# An Arginine and Its Neighbours: Designing a Minibinder for a DNA Repair Protein

One arginine stood out on our target, the methylated-DNA--protein-cysteine methyltransferase of Aspergillus. It sat near the start of a helix, and the starting design, a 94-residue minibinder, surrounded it with side chains and backbone. No binding measurements enter this story; every structure and effect was predicted.

The target: MSSTKSTSTNQTRITKKITTHPTLPPHRRKIYLALLSVPPGRWTTYAALAKHLGTSPRAIGAAMRLNPFAPAVPCHRVLGGGGKLLVGYSGGESGAKNAKDGVGMKRRLLEEEGVEFTGEGVARGVCFEGFGAV

The starting binder: KILTAADFMQMIDNAIIEADKDPTDKEFVEDANEALKRIRKLFKENRKEVLKSGSEEQKKAMKKATKEMSDIFENAKIFAAELLAEEEEEEEQQ

That arginine was the target's R58. Each trial made one or more replacements in the binder, and we compare it with the best design so far.

## Around the R58 helix

Trial 1 was I16V, in the binder's first helix, where isoleucine rested against the target's A62. It yielded a binder predicted to grip less firmly. No reliable pose emerged. Valine is a carbon shorter, and perhaps could not reach such a small partner.

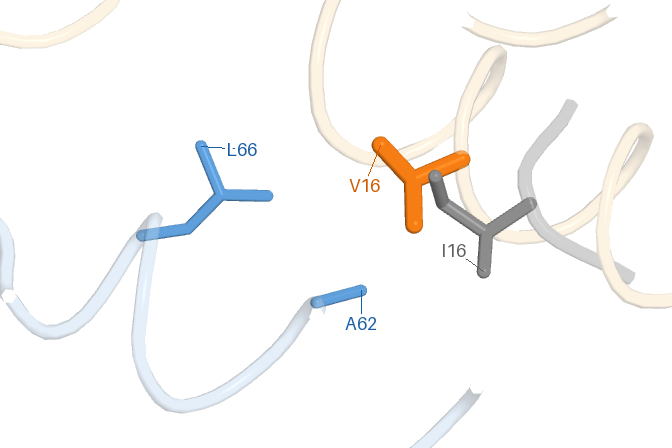
I16V near the target's A62 and L66, with the old side chain gray, the new one orange and target residues blue. Here and below, any dashes link polar atoms that lie close in one sampled model; only those that persist from model to model count as bonds in the text.

Trial 2 examined E68D+F79Y+E82H in the third helix. E68 had hydrogen-bonded to the target's H21, F79 had no lasting contact, and E82 formed a salt bridge with the target's R65. Predicted binding was greatly diminished, and the binder's placement became uncertain. Shortening one acid and removing another may have broken both polar links, but we cannot separate the replacements.

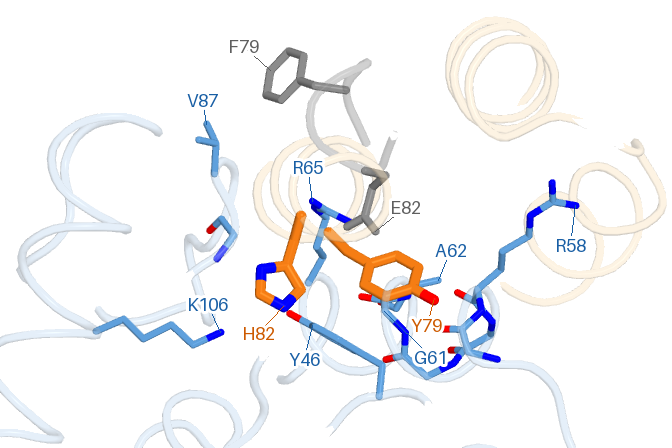
F79Y and E82H, laid onto the earlier pose, near the target's R58, A62, R65 and V87.

Trial 3 made a change in the second helix, F28I, where the ring lay against the target's R58. The computed outcome was a steep decline, with no dependable pose. A flat ring suits arginine's flat, charged end, and branched isoleucine is probably a poor substitute.

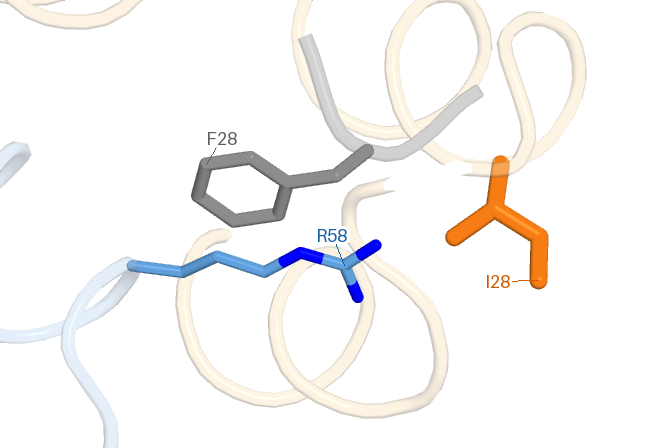
F28I, laid onto the earlier pose, beside the target's R58.

Trial 4 added T24S+A76L+F79Y. The backbone of loop residue T24 had hydrogen-bonded to the target's R58; in the third helix, A76 only grazed the target's L66 and F79 lacked a steady partner. Binding was predicted to be far tighter, and all three were carried forward.

The pose shifted. L76 packed against L66, while Y79 hydrogen-bonded to R58's backbone and lay across the target's G61, A62, R65 and V87. S24 only brushed R58. The binder's I17 gained the target's H27, A6 left the target's T23, and E68 traded H21 for T23. The larger side chains plausibly filled empty space, though none earns sole credit.

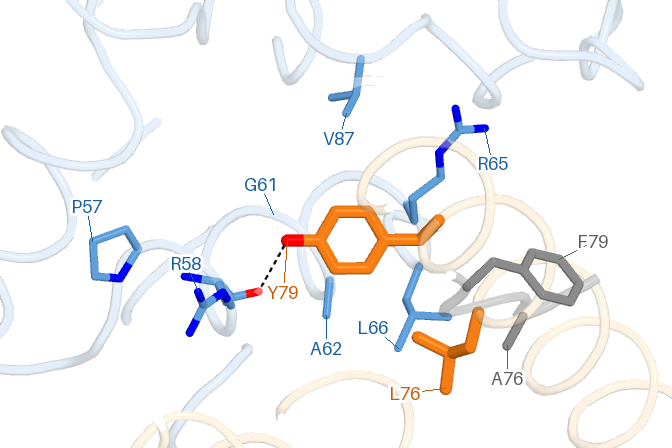
F79Y and A76L near the target's R58, G61, A62, R65 and L66, with the old binder laid onto the new pose.

Trial 5, F28D, exchanged the ring against the target's R58 for an acid. The resulting binder was predicted to grip far less firmly and had no convincing pose. Opposite charge apparently could not replace a broad packing surface.

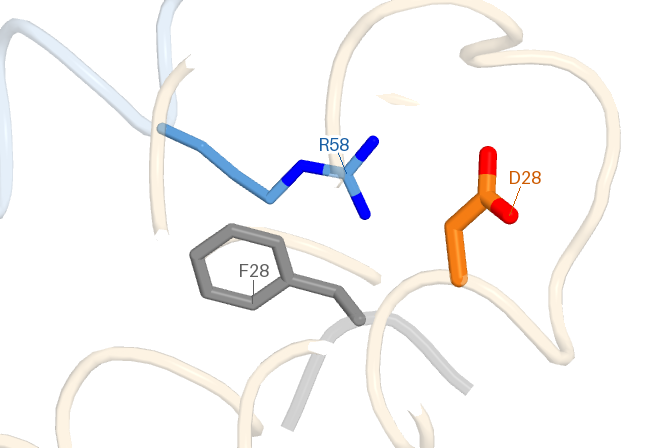
F28D beside the target's R58.

## The polar contacts

Trial 6 examined D13S+E82I+E86D. In the first helix, D13 packed against the target's P25 and formed a salt bridge with its R28. In the third, E82 paired with the target's R65, touched V87 and A99 and hydrogen-bonded to G88's backbone, while E86 rested on the target's L86. Modelled binding was sharply diminished, leaving no trustworthy pose. Losing the acids that faced the arginines is a likely, but unisolated, cause.

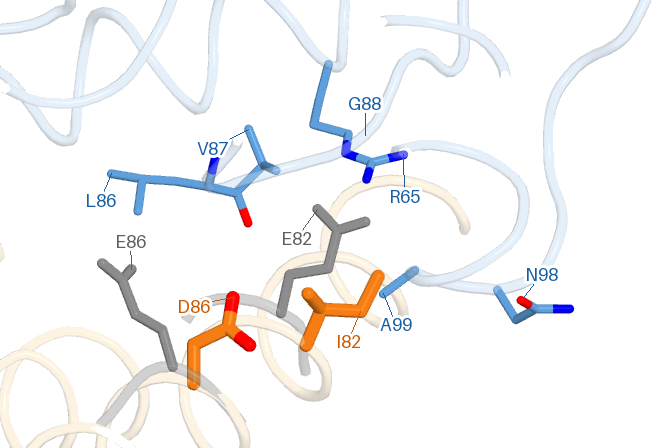
E82I and E86D, laid onto the earlier pose, near the target's R65, L86, V87 and G88.

Trial 7 changed the first helix with D20H. The aspartate had hydrogen-bonded to the target's S56 and formed a salt bridge with R58, packing against both. The predicted outcome was a large decline. The binder could not be placed reliably, perhaps because a ring crowded this spot.

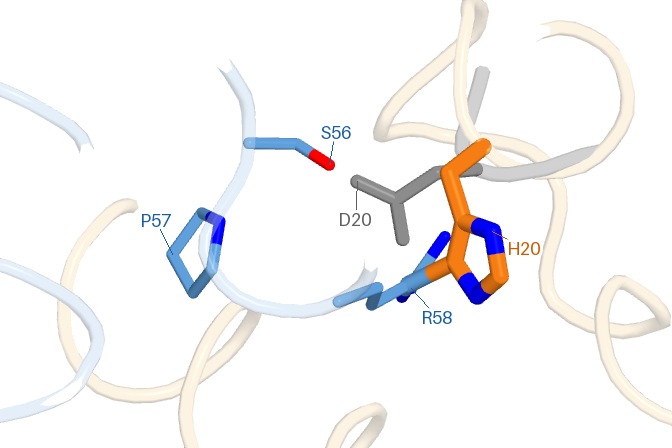
D20H beside the target's S56, P57 and R58.

Trial 8 added I72E+N75A to the third helix. I72 had rested on the target's L66, and N75 skimmed its R65, L66 and S90. Binding was expected to be tighter, and both replacements stayed. E72 kept the L66 contact and added a salt bridge to the target's R28; A75 remained marginal, and E68 stopped packing against T23. Glutamate's carbon stem can cover a leucine while its tip reaches an arginine, which probably helped, although alanine may have contributed.

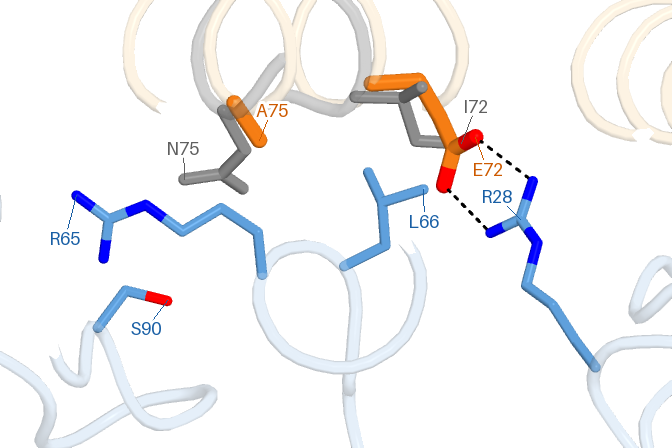
I72E and N75A near the target's R28, R65, L66 and S90.

Trial 9 was D25N+F28L+A75L. D25, in the second helix, formed a salt bridge with the target's R58, F28 packed against that arginine, and A75 grazed the target's R65 and L66. This yielded a much looser predicted grip, without a credible pose. R58 had lost both an acid and a ring, either of which might explain it; added bulk at 75 could also have mattered.

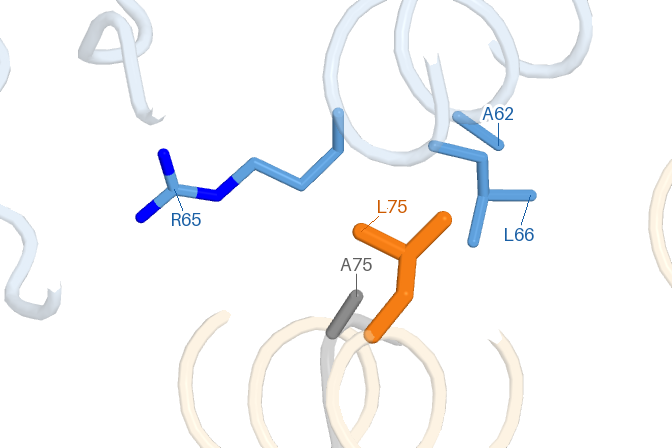
A75L, laid onto the earlier pose, near the target's A62, R65 and L66.

## The side facing T23 and R28

Trial 10 examined E72Y, replacing the glutamate that spanned the target's R28 and L66. Computed binding was greatly diminished, and the pose was unresolved. Tyrosine lacks the charge, but so did the original isoleucine, so its rigid bulk may also have interfered.

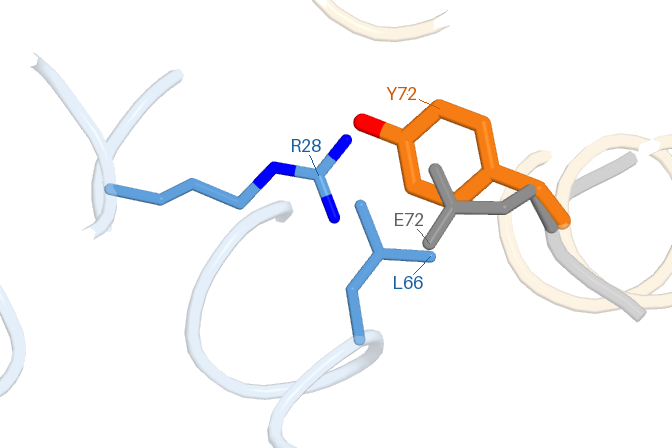
E72Y, laid onto the earlier pose, near the target's R28 and L66.

Trial 11 made the change M9I in the first helix, where methionine lay against the target's T23 and P25. The predicted outcome was a major decline. The binder adopted a different pose, with I9 just brushing the target's R65 and K97. Flexible methionine may follow that loop's surface better than a branched side chain can.

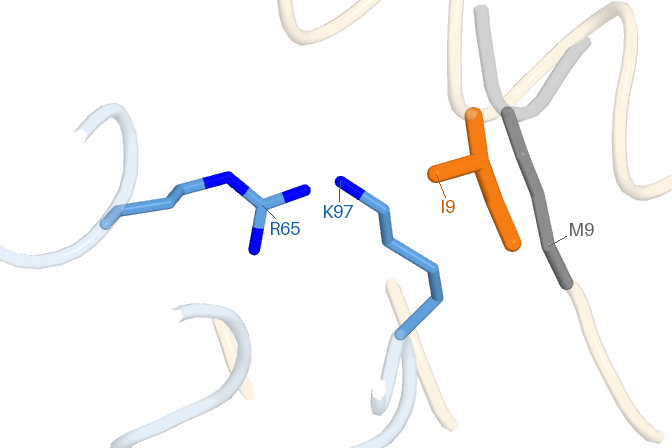
M9I near the target's R65 and K97, with the old binder laid onto the new pose.

Trial 12 added S24Y+F28L+E68Y. By now S24's backbone hydrogen-bonded to the target's R58, F28 still lay against it, and E68 made only glancing contact with the target's T23. Binding was predicted to be much weaker, with no settled pose. Losing the ring at 28 fitted the earlier pattern, but either tyrosine could share the blame.

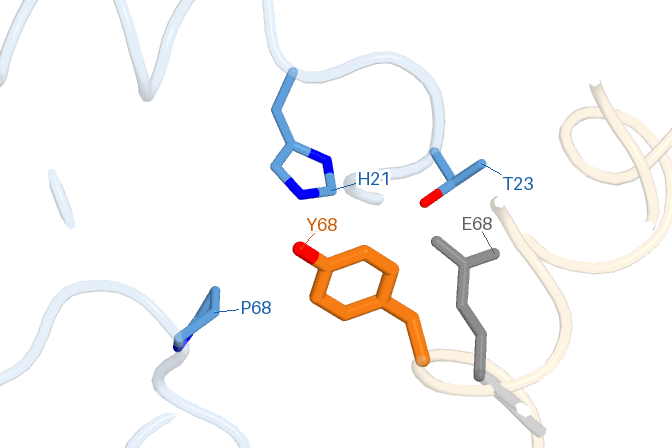
E68Y near the target's H21, T23 and P68.

Trial 13 was D20N+S24D+L83K. D20 engaged the target's S56 and both the side chain and backbone of R58. S24 bonded to R58 through its own backbone, and L83, in the third helix, grazed the target's V87. The binder was predicted to grip far less firmly, and its position was uncertain. Moving a charge may have disturbed the arrangement around R58, though the contacts do not settle this.

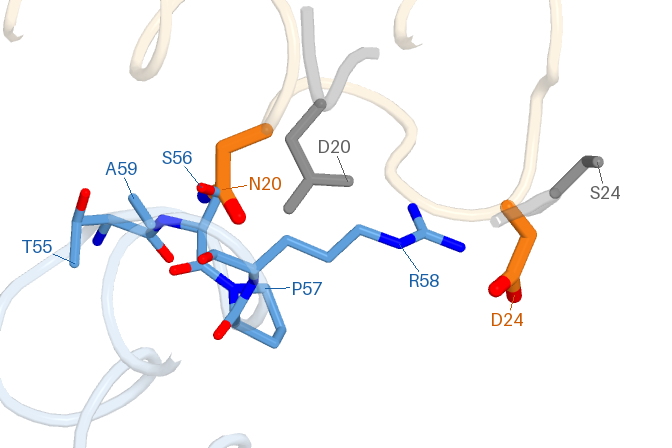
D20N and S24D, laid onto the earlier pose, near the target's S56, R58 and A59.

## The surface at G61 and A62

Trial 14 examined E72Q+Y79L. E72 spanned the target's R28 and L66, while Y79 bonded to R58's backbone and covered G61, A62, R65 and V87. Predicted binding was diminished. Q72 kept L66 but offered R28 a neutral hydrogen bond. L79 touched A62, R65 and G88, giving up R58, G61 and V87. Elsewhere, E82 bonded to the backbone of the target's A99, and E86 left its L86. Either the lost charge or the lost ring could have been responsible.

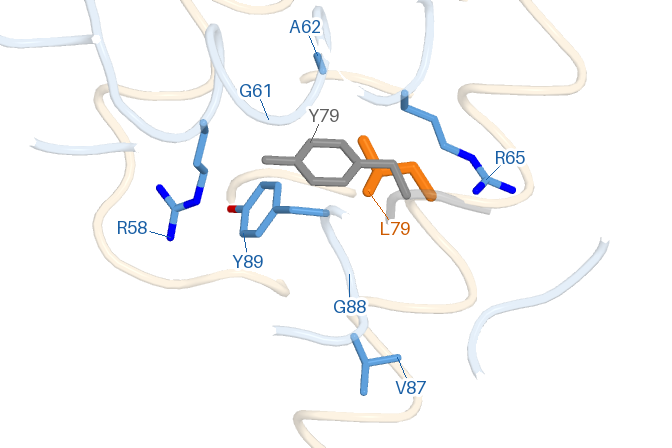
Y79L near the target's G61, A62, R65 and G88.

Trial 15 changed that same tyrosine alone, with Y79K. The modelled outcome was a decline. Lysine found no lasting contact, probably because a flexible, positive chain is ill suited to a surface flanked by the target's R58 and R65.

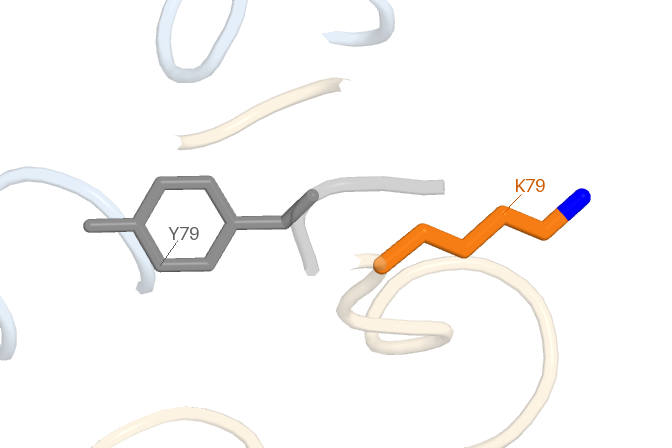
Y79K, with the old binder laid onto the new pose and no target residue near enough to draw.

Trial 16 added E74S+Y79F. E74, also in the third helix, had no steady partner, and Y79 covered the surface just described. Predicted binding was essentially no different, and neither replacement was kept. S74 stayed out of contact. F79 retained the target's G61, A62 and R65 without the hydrogen bond or V87, amid small rearrangements elsewhere. This suggested that, in this pose, the ring mattered more than its hydroxyl.

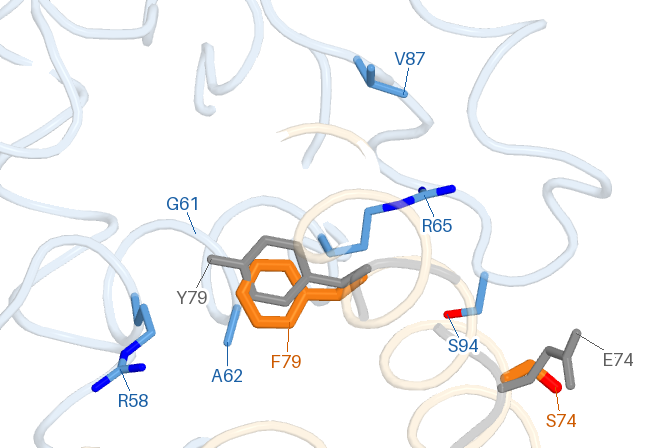
Y79F and E74S, with the target's R58, G61, A62, R65, V87 and S94.

## Beside S56 and R58

Trial 17 was D20S, replacing the acid that hydrogen-bonded to the target's S56 and formed a salt bridge with R58. It yielded a binder predicted to grip more firmly, and was carried forward. S20 kept the S56 bond and had a backbone hydrogen bond with R58, while E82 gained packing against the target's G88 and Y89. The salt bridge was apparently dispensable, perhaps because D25 supplied another. Given the histidine and asparagine variants, small size seemed more useful than neutrality alone.

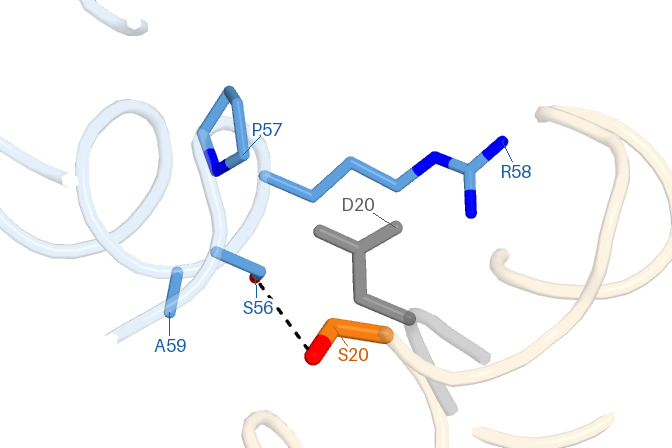
D20S beside the target's S56, P57, R58 and A59.

Trial 18 examined F28A, trimming the ring against the target's R58 to a methyl group. Predicted binding was severely diminished, with no reliable pose. Like the other replacements here, alanine presumably left the arginine without a flat partner.

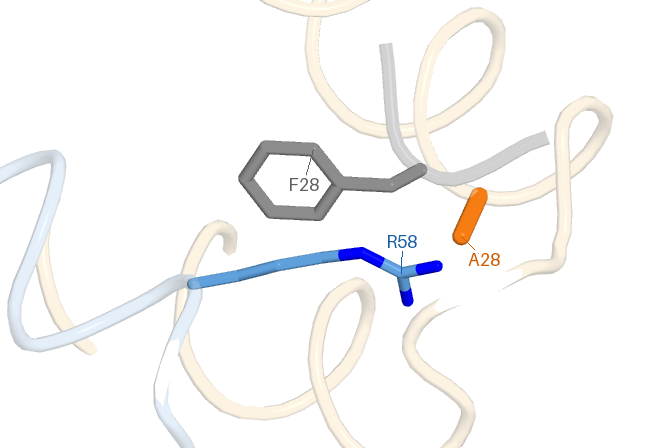
F28A, laid onto the earlier pose, beside the target's R58.

## What this target wants

The overall best came from trial 17 and carried D20S+T24S+I72E+N75A+A76L+F79Y. Its predicted binding was far better than the starting design's, with a confidently modelled interface.

Its sequence: KILTAADFMQMIDNAIIEASKDPSDKEFVEDANEALKRIRKLFKENRKEVLKSGSEEQKKAMKKATKEMSDEFEALKIYAAELLAEEEEEEEQQ

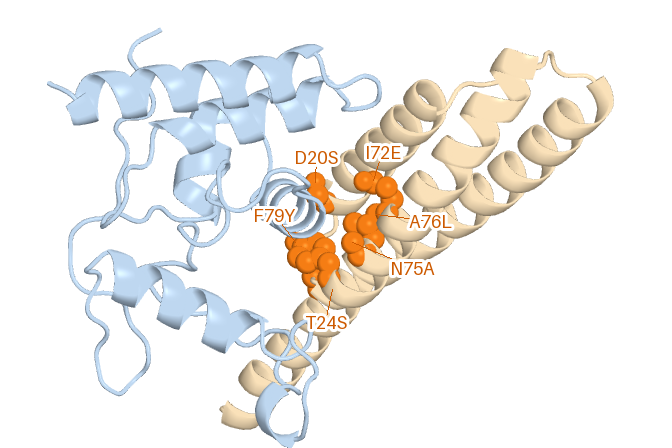
The final complex, with the target pale blue, the binder pale orange and side chains that differ from the start as orange spheres.

The predictions favored surrounding the target's R58 with the binder's F28 ring, an acid at 25 and backbone hydrogen bonds from positions 20, 22 and 24. At 20, a small serine suited the target's S56.

They also favored an aromatic ring at binder position 79 over the target's G61 and A62, leucine at 76 against L66, and M9 and I16 left intact. The binder's D13 and E72 faced the target's R28, and E82 faced R65. Support for positions 13, 25, 76 and 82 came only from combined replacements and modelled contacts.

The predictions argued against removing the ring at 28, putting bulky rings at 20 or 72, branching at 9, shortening 16, or placing lysine at 79. On this arginine-rich surface, they favored acids only where the shape also fitted.